A minibinder against ribosome hibernation promoting factor

The starting design was a 70-residue minibinder that laid two helices against a mostly helical face of its target, ribosome hibernation promoting factor from a Nitrospinota bacterium.

The target sequence: MQLHIHGRKVEVTPALKDYALQKALVVRKFLDLNIRANITLSVDKFRQIAEVTVTGNGVNMHGKEESEDMYASIDLVMDKIVTQAKKYKEKHKEHDHVRGSEISPDLSVTEEL

The starting binder: NEEEEETAEDRELETVMRRIVAYLKRVRDDPELRELGLQFLRSLMERVSPGNRRLRAAFERAIEEYENNQ

The predicted pose of the binder on its target:
Amino acid sequence: MQLHIHGRKVEVTPALKDYALQKALVVRKFLDLNIRANITLSVDKFRQIAEVTVTGNGVNMHGKEESEDMYASIDLVMDKIVTQAKKYKEKHKEHDHVRGSEISPDLSVTEEL
Amino acid sequence: NEEEEETAEDRELETVMRRIVAYLKRVRDDPELRELGLQFLRSLMERVSPGNRRLRAAFERAIEEYENNQ
Repeated sequence: MQLHIHGRKVEVTPALKDYALQKALVVRKFLDLNIRANITLSVDKFRQIAEVTVTGNGVNMHGKEESEDMYASIDLVMDKIVTQAKKYKEKHKEHDHVRGSEISPDLSVTEEL
Repeated sequence: NEEEEETAEDRELETVMRRIVAYLKRVRDDPELRELGLQFLRSLMERVSPGNRRLRAAFERAIEEYENNQ
């Protein structure tokens, strides 16, 4: 899994970056693929905006949410992605294997202020 | 005993801890997701300022609560 976090005129603190990472790892559980996740955090006036694109071999998922709290916006958008990931997994269920996959995929985190 | 000076990072770590605790409450019947949250709490606790005993204790209490809650 490749994960990229971009702050657009938003300070992406280490805690905020780590929270976004945690949420992305939850999404990874439902996708048995090499995926790329791009998270863009931005502000427009008082709106805290979190936008996510997940791409991979045959997967293309997108969400955008906003609220007054960036952590809440991340929760909202990632819940939307999890819903899409679950639907994808159900459509591509070839067998019922819930195994201990490695939970430490290759992650690259970049920050742009 | 009075609290030592909290850093800005300590305050954000506390915010994240509270959200992870809420997450743990929602996923407690999924062992893989629960362990993911616990590993995350342990990682964040290492970043708490050494003198911030209150926040460190809060992390330890949260970890213990969900580690042994079967």

All structures and binding outcomes here were computed, and none was measured.

On the binder's first helix, Glu12 hydrogen-bonded to target Thr13, while Val16 and Arg19 rested against target Tyr19 and Tyr71. On the second, Leu33, Leu36 and Phe40 followed the target helix from Lys29 back to Asp18. This design was the initial lead.

There was reason to expect that Phe40→Trp made binding much weaker. Phe40 had nestled against target Asp18, Tyr19 and Gln22, whereas the variant had no reliable placement. The larger indole probably did not fit.

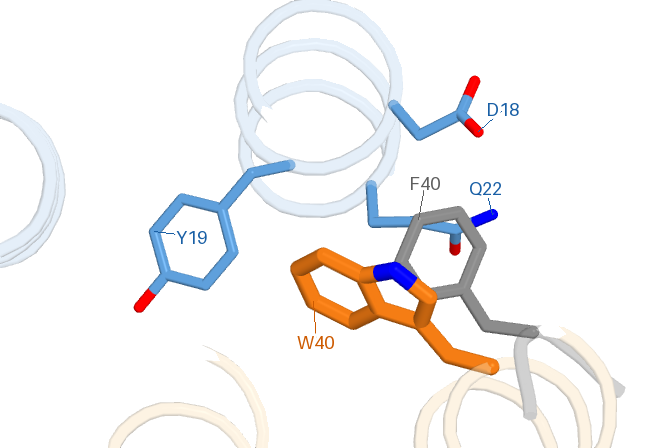
Phe40→Trp beside target Asp18, Tyr19 and Gln22, with the old side chain gray, the new one orange and target residues blue. Here and below, any dashes link polar atoms that lie close in one sampled model; the discussion ignores those that don't recur across predictions.

As for Leu13→Lys, predicted binding ended up far worse. Leu13 had only grazed target Ala15, so its contacts hardly explain why the variant found no dependable pose.

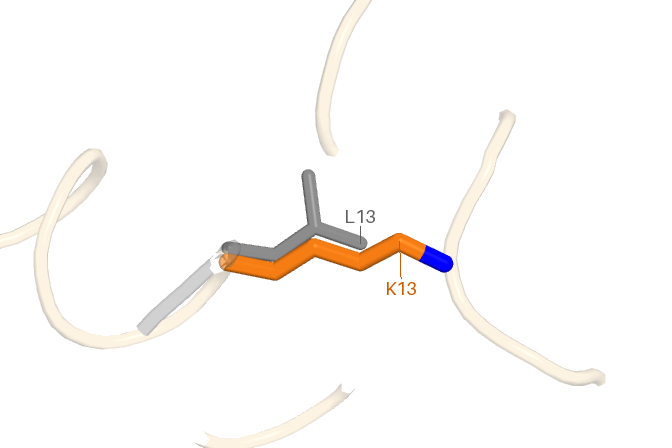
Leu13→Lys overlaid on the earlier pose, with no target residue close enough to draw.

Here Phe40→Leu raised predicted binding sharply. Leucine kept the contacts with target Asp18, Tyr19 and Gln22. Elsewhere, binder Leu44 reached target Ala15, while binder Thr15 left target Tyr71 and binder Arg47 lost its salt bridge to Asp18. Together with the tryptophan result, this suggested that a smaller hydrophobic side chain let the helix settle better. This variant became the current lead.

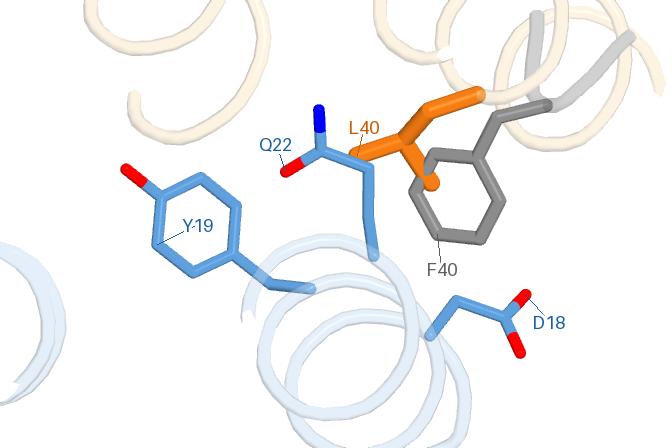
Phe40→Leu beside target Asp18, Tyr19 and Gln22.

Val16→Leu could be expected to weaken binding greatly. Valine had sat against target Tyr19 and Tyr71, and with leucine the complex could not be modelled with confidence. The space by those rings may suit only a short side chain.

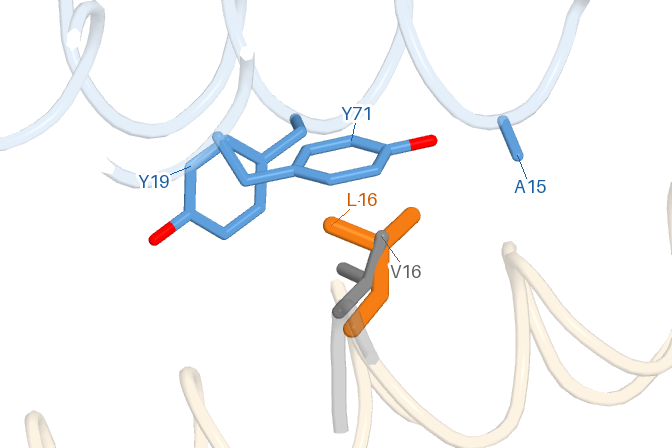
Val16→Leu beside target Ala15, Tyr19 and Tyr71.

With Arg19→Ala/Leu44→Phe, the binder ended up far worse in predicted binding. Arginine had lain against target Tyr19, Tyr71 and Ala72 and formed salt bridges with Asp69 and Asp75; alanine reached only Tyr71. Phe44 added target Asp18 and Tyr19 to its Ala15 contact, and binder Arg47 regained Asp18, but binder Leu33 left target Val26 and Lys29. Shortening residue 19 was a plausible cost, though neither substitution was tested alone.

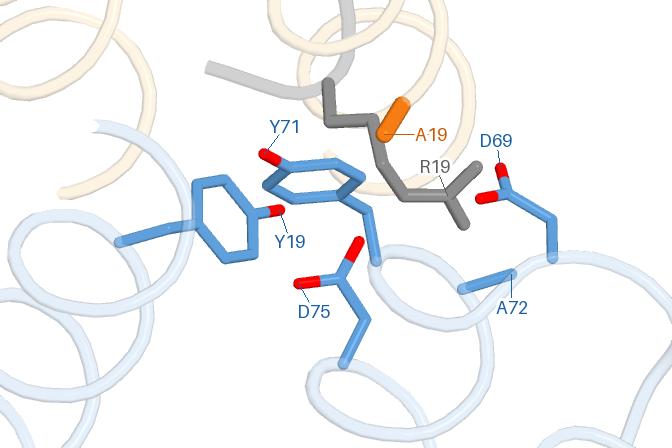
Arg19→Ala beside target Tyr19, Asp69, Tyr71, Ala72 and Asp75.

Val16→Leu/Gln39→Glu lowered computed binding steeply and left no trustworthy pose. Binder Gln39 had made no lasting target contact, and the added negative charge did not rescue leucine at the target's tyrosines.

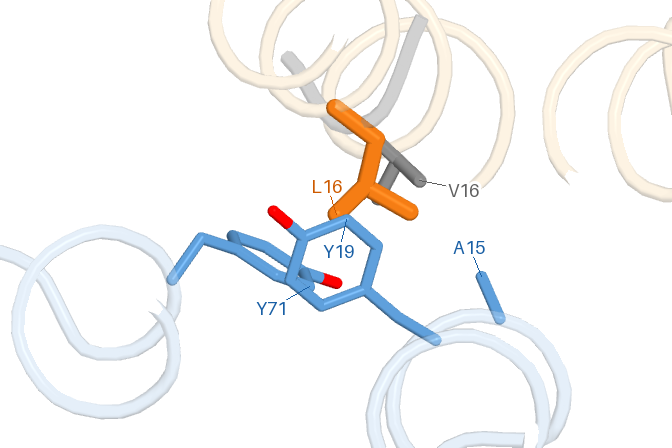
Val16→Leu, from the paired variant, beside target Ala15, Tyr19 and Tyr71.

There was reason to expect that Ser43→Lys made binding stronger. Serine had scarcely reached target Asp18. Lysine lay along it and formed a salt bridge, so length and positive charge probably both helped. This became the current lead, carrying Leu40 and Lys43.

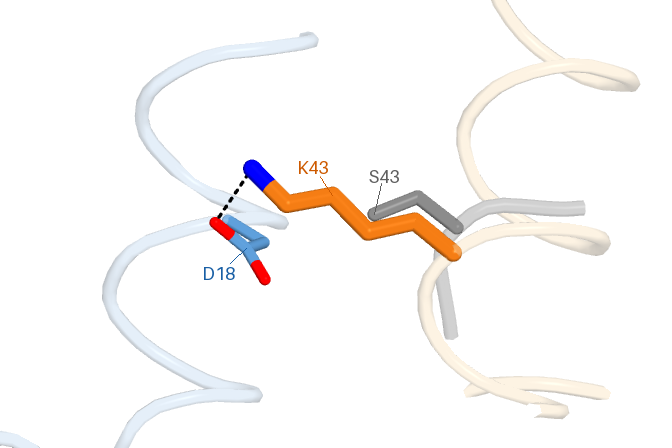
Ser43→Lys beside target Asp18.

As for Val16→Leu on this new lead, predicted binding ended up much worse. Valine's fit against target Tyr19 and Tyr71 again gave way to an uncertain pose, despite the lysine on the other helix.

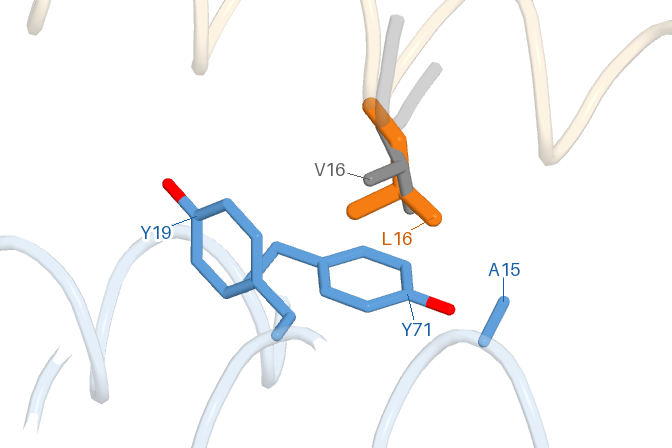
Val16→Leu in the Lys43 design, beside target Ala15, Tyr19 and Tyr71.

Here Leu36→Ile cut predicted binding heavily. Leucine had touched target Leu25 and Val26; isoleucine kept these and added Gln22, so the contacts do not explain the drop. Branching next to the backbone may have suited this helix less well.

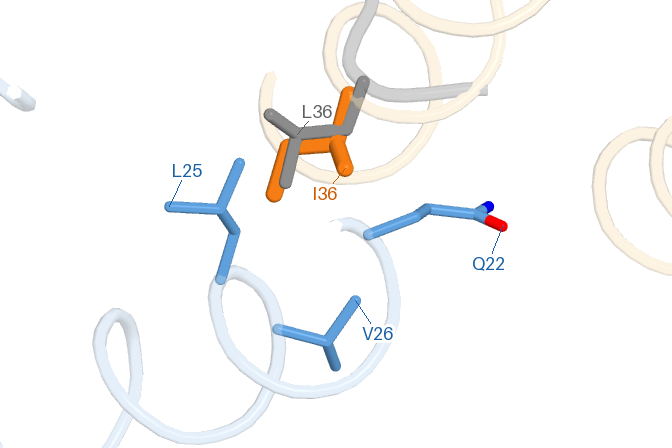
Leu36→Ile beside target Gln22, Leu25 and Val26.

Arg47→His was expected to make binding much weaker. Histidine kept arginine's contact with target Pro14 and added a hydrogen bond to Asp18, and binder Ile20 gained target Tyr19. But binder Glu12 stopped packing against target Thr13 and Ala15, and binder Glu32 against Lys29. A local gain may have come with a looser fit elsewhere.

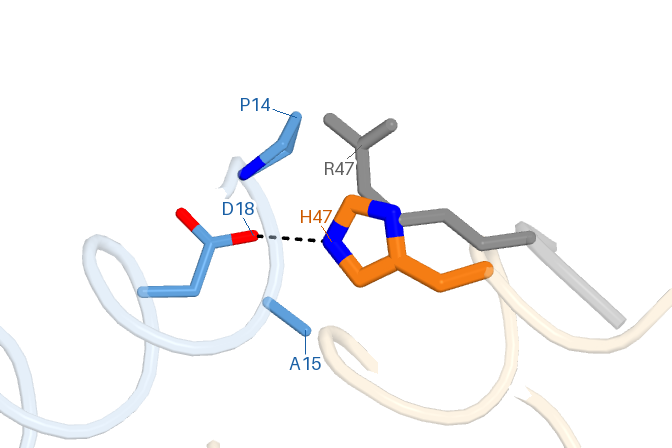
Arg47→His beside target Pro14, Ala15 and Asp18.

With Leu33→Tyr, modelled binding ended up far worse. Leucine had rested on target Val26 and Lys29, while the variant had no convincing placement. A rigid ring with a polar tip was probably too bulky there.

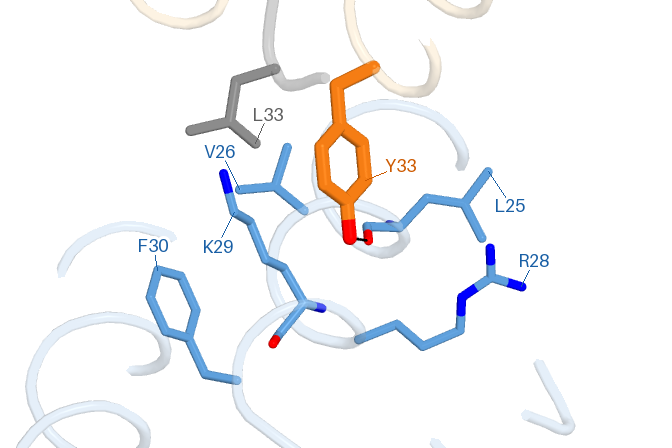
Leu33→Tyr beside target Leu25, Val26, Arg28, Lys29 and Phe30.

Tyr23→Phe lowered predicted binding substantially. Either ring lay against target Val26, so the contacts leave this unexplained. The hydroxyl apparently mattered, although it had no evident hydrogen-bond partner on the target.

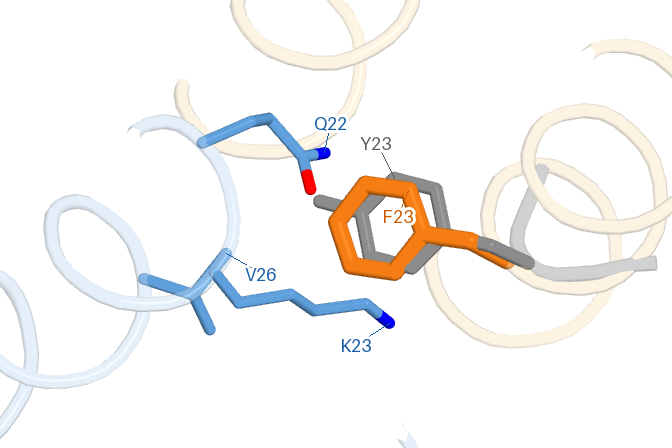
Tyr23→Phe beside target Gln22, Lys23 and Val26.

There was reason to expect that Arg47→Trp made binding far weaker. Arginine had leaned on target Pro14, and tryptophan yielded no reliable pose. As with histidine, a ring seemed a poor replacement for a flexible, positive side chain.

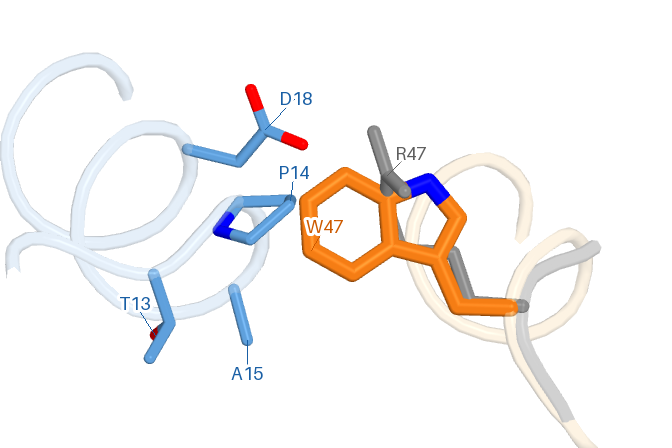
Arg47→Trp overlaid on the earlier pose, beside target Thr13, Pro14, Ala15 and Asp18.

As for Glu12→Lys, predicted binding ended up much worse, with the pose uncertain. Glutamate had hydrogen-bonded to target Thr13 and Tyr71 and fitted against them and Ala15. Lysine cannot accept hydrogen bonds through its charged tip, which likely cost the binder this anchor.

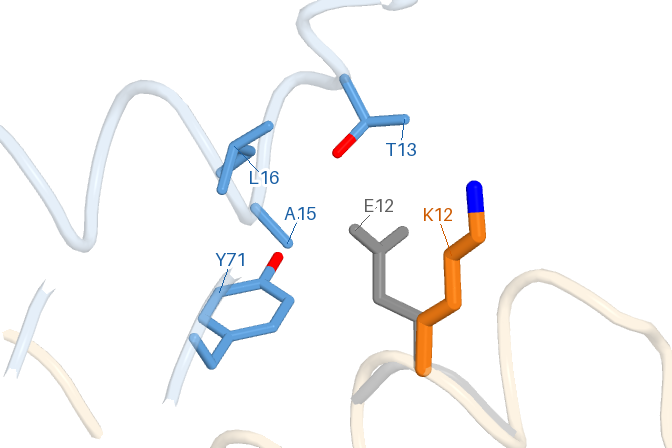
Glu12→Lys overlaid on the earlier pose, beside target Thr13, Ala15, Leu16 and Tyr71.

Here Arg19→Phe/Asn69→Leu raised predicted binding. Phenylalanine gave up arginine's salt bridges to target Asp69 and Asp75, but kept Tyr19, Tyr71 and Ala72 and now lay against Asp69. Binder Ile20 also gained target Tyr19. The binder's own residue 69 had no steady target contact before or after. An aromatic ring beside the tyrosines was the likelier explanation, though the substitutions were not separated. Both were carried into the current lead.

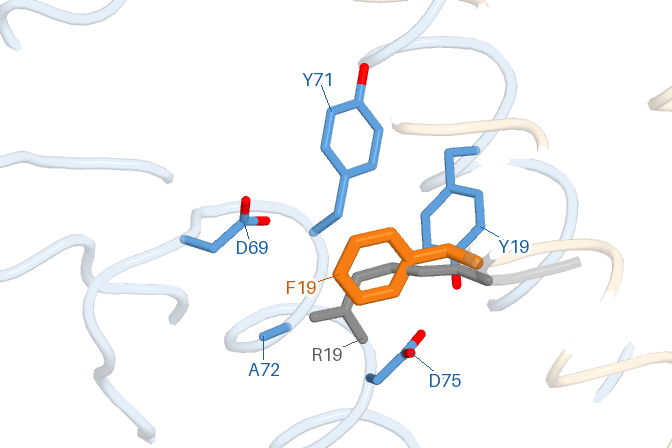
Arg19→Phe beside target Tyr19, Asp69, Tyr71, Ala72 and Asp75.

Val16→Leu/Arg47→His could be expected to weaken binding greatly. The lead had held Val16 against target Tyr19 and Tyr71 and Arg47 against Pro14; the variant could not be placed confidently. Each substitution had already fared badly alone.

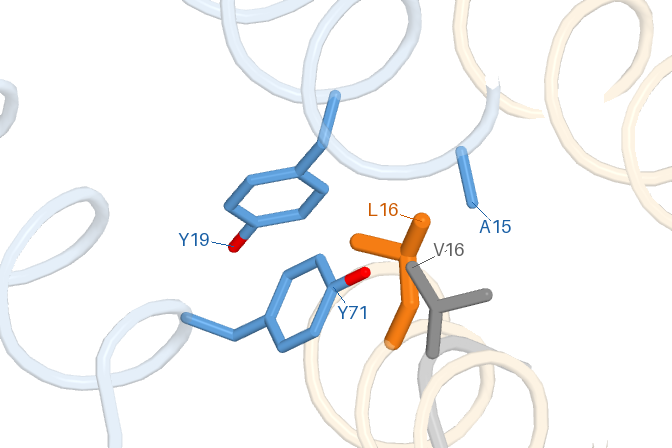
Val16→Leu, from the variant with His47, beside target Ala15, Tyr19 and Tyr71.

With Val16→Leu/Phe19→Arg, predicted binding ended up far worse. This time there was a pose, in which leucine kept target Tyr19 and Tyr71 and added Ala15, and arginine restored the salt bridges to Asp69 and Asp75. Binder Glu12, however, stopped packing against target Thr13 and Ala15. The longer leucine may have nudged the helix away, though the loss of phenylalanine could also have contributed.

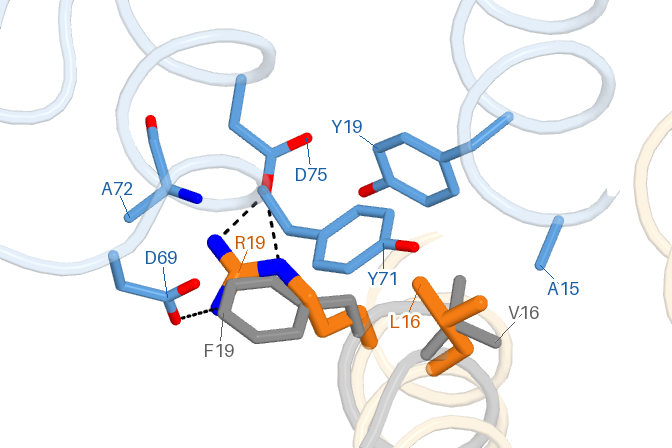
Val16→Leu/Phe19→Arg beside target Ala15, Tyr19, Asp69, Tyr71, Ala72 and Asp75.

The best design overall thus carried Arg19→Phe/Phe40→Leu/Ser43→Lys/Asn69→Leu. It had a confidently modelled interface and was predicted to bind far better than the start.

Its sequence: NEEEEETAEDRELETVMRFIVAYLKRVRDDPELRELGLQLLRKLMERVSPGNRRLRAAFERAIEEYENLQ

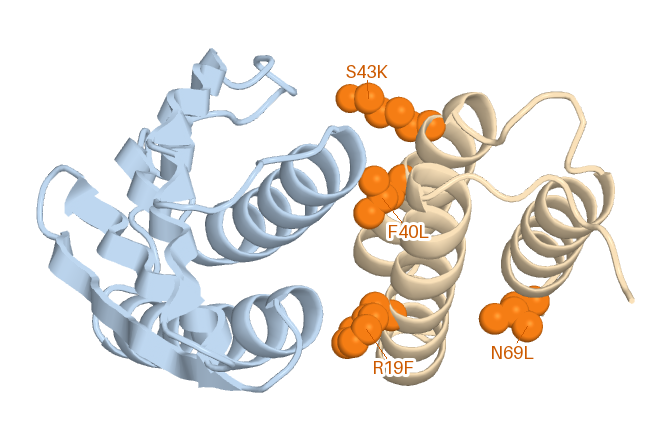
The final complex, with the target pale blue, the binder pale orange and the side chains that differ from the start as orange spheres.

So what did this target want? At target Tyr19 and Tyr71, the predictions favored a compact valine at binder position 16 and a large side chain at 19, with phenylalanine the best seen, though only in a paired substitution. Along the target helix from Asp18 to Lys29, they favored leucines at binder positions 33, 36 and 40, with tyrosine at 23. Around this core, they favored glutamate at 12 to hydrogen-bond with target Thr13 and Tyr71, lysine at 43 to pair with Asp18, and arginine at 47 beside Pro14.

The predictions argued against extra bulk at binder positions 16, 33 and 40, rings at 47, and lysine at 12 or 13. They also disfavored seemingly mild swaps, isoleucine at 36 and phenylalanine at 23. A side chain's size and shape appeared to matter more than whether it added another contact.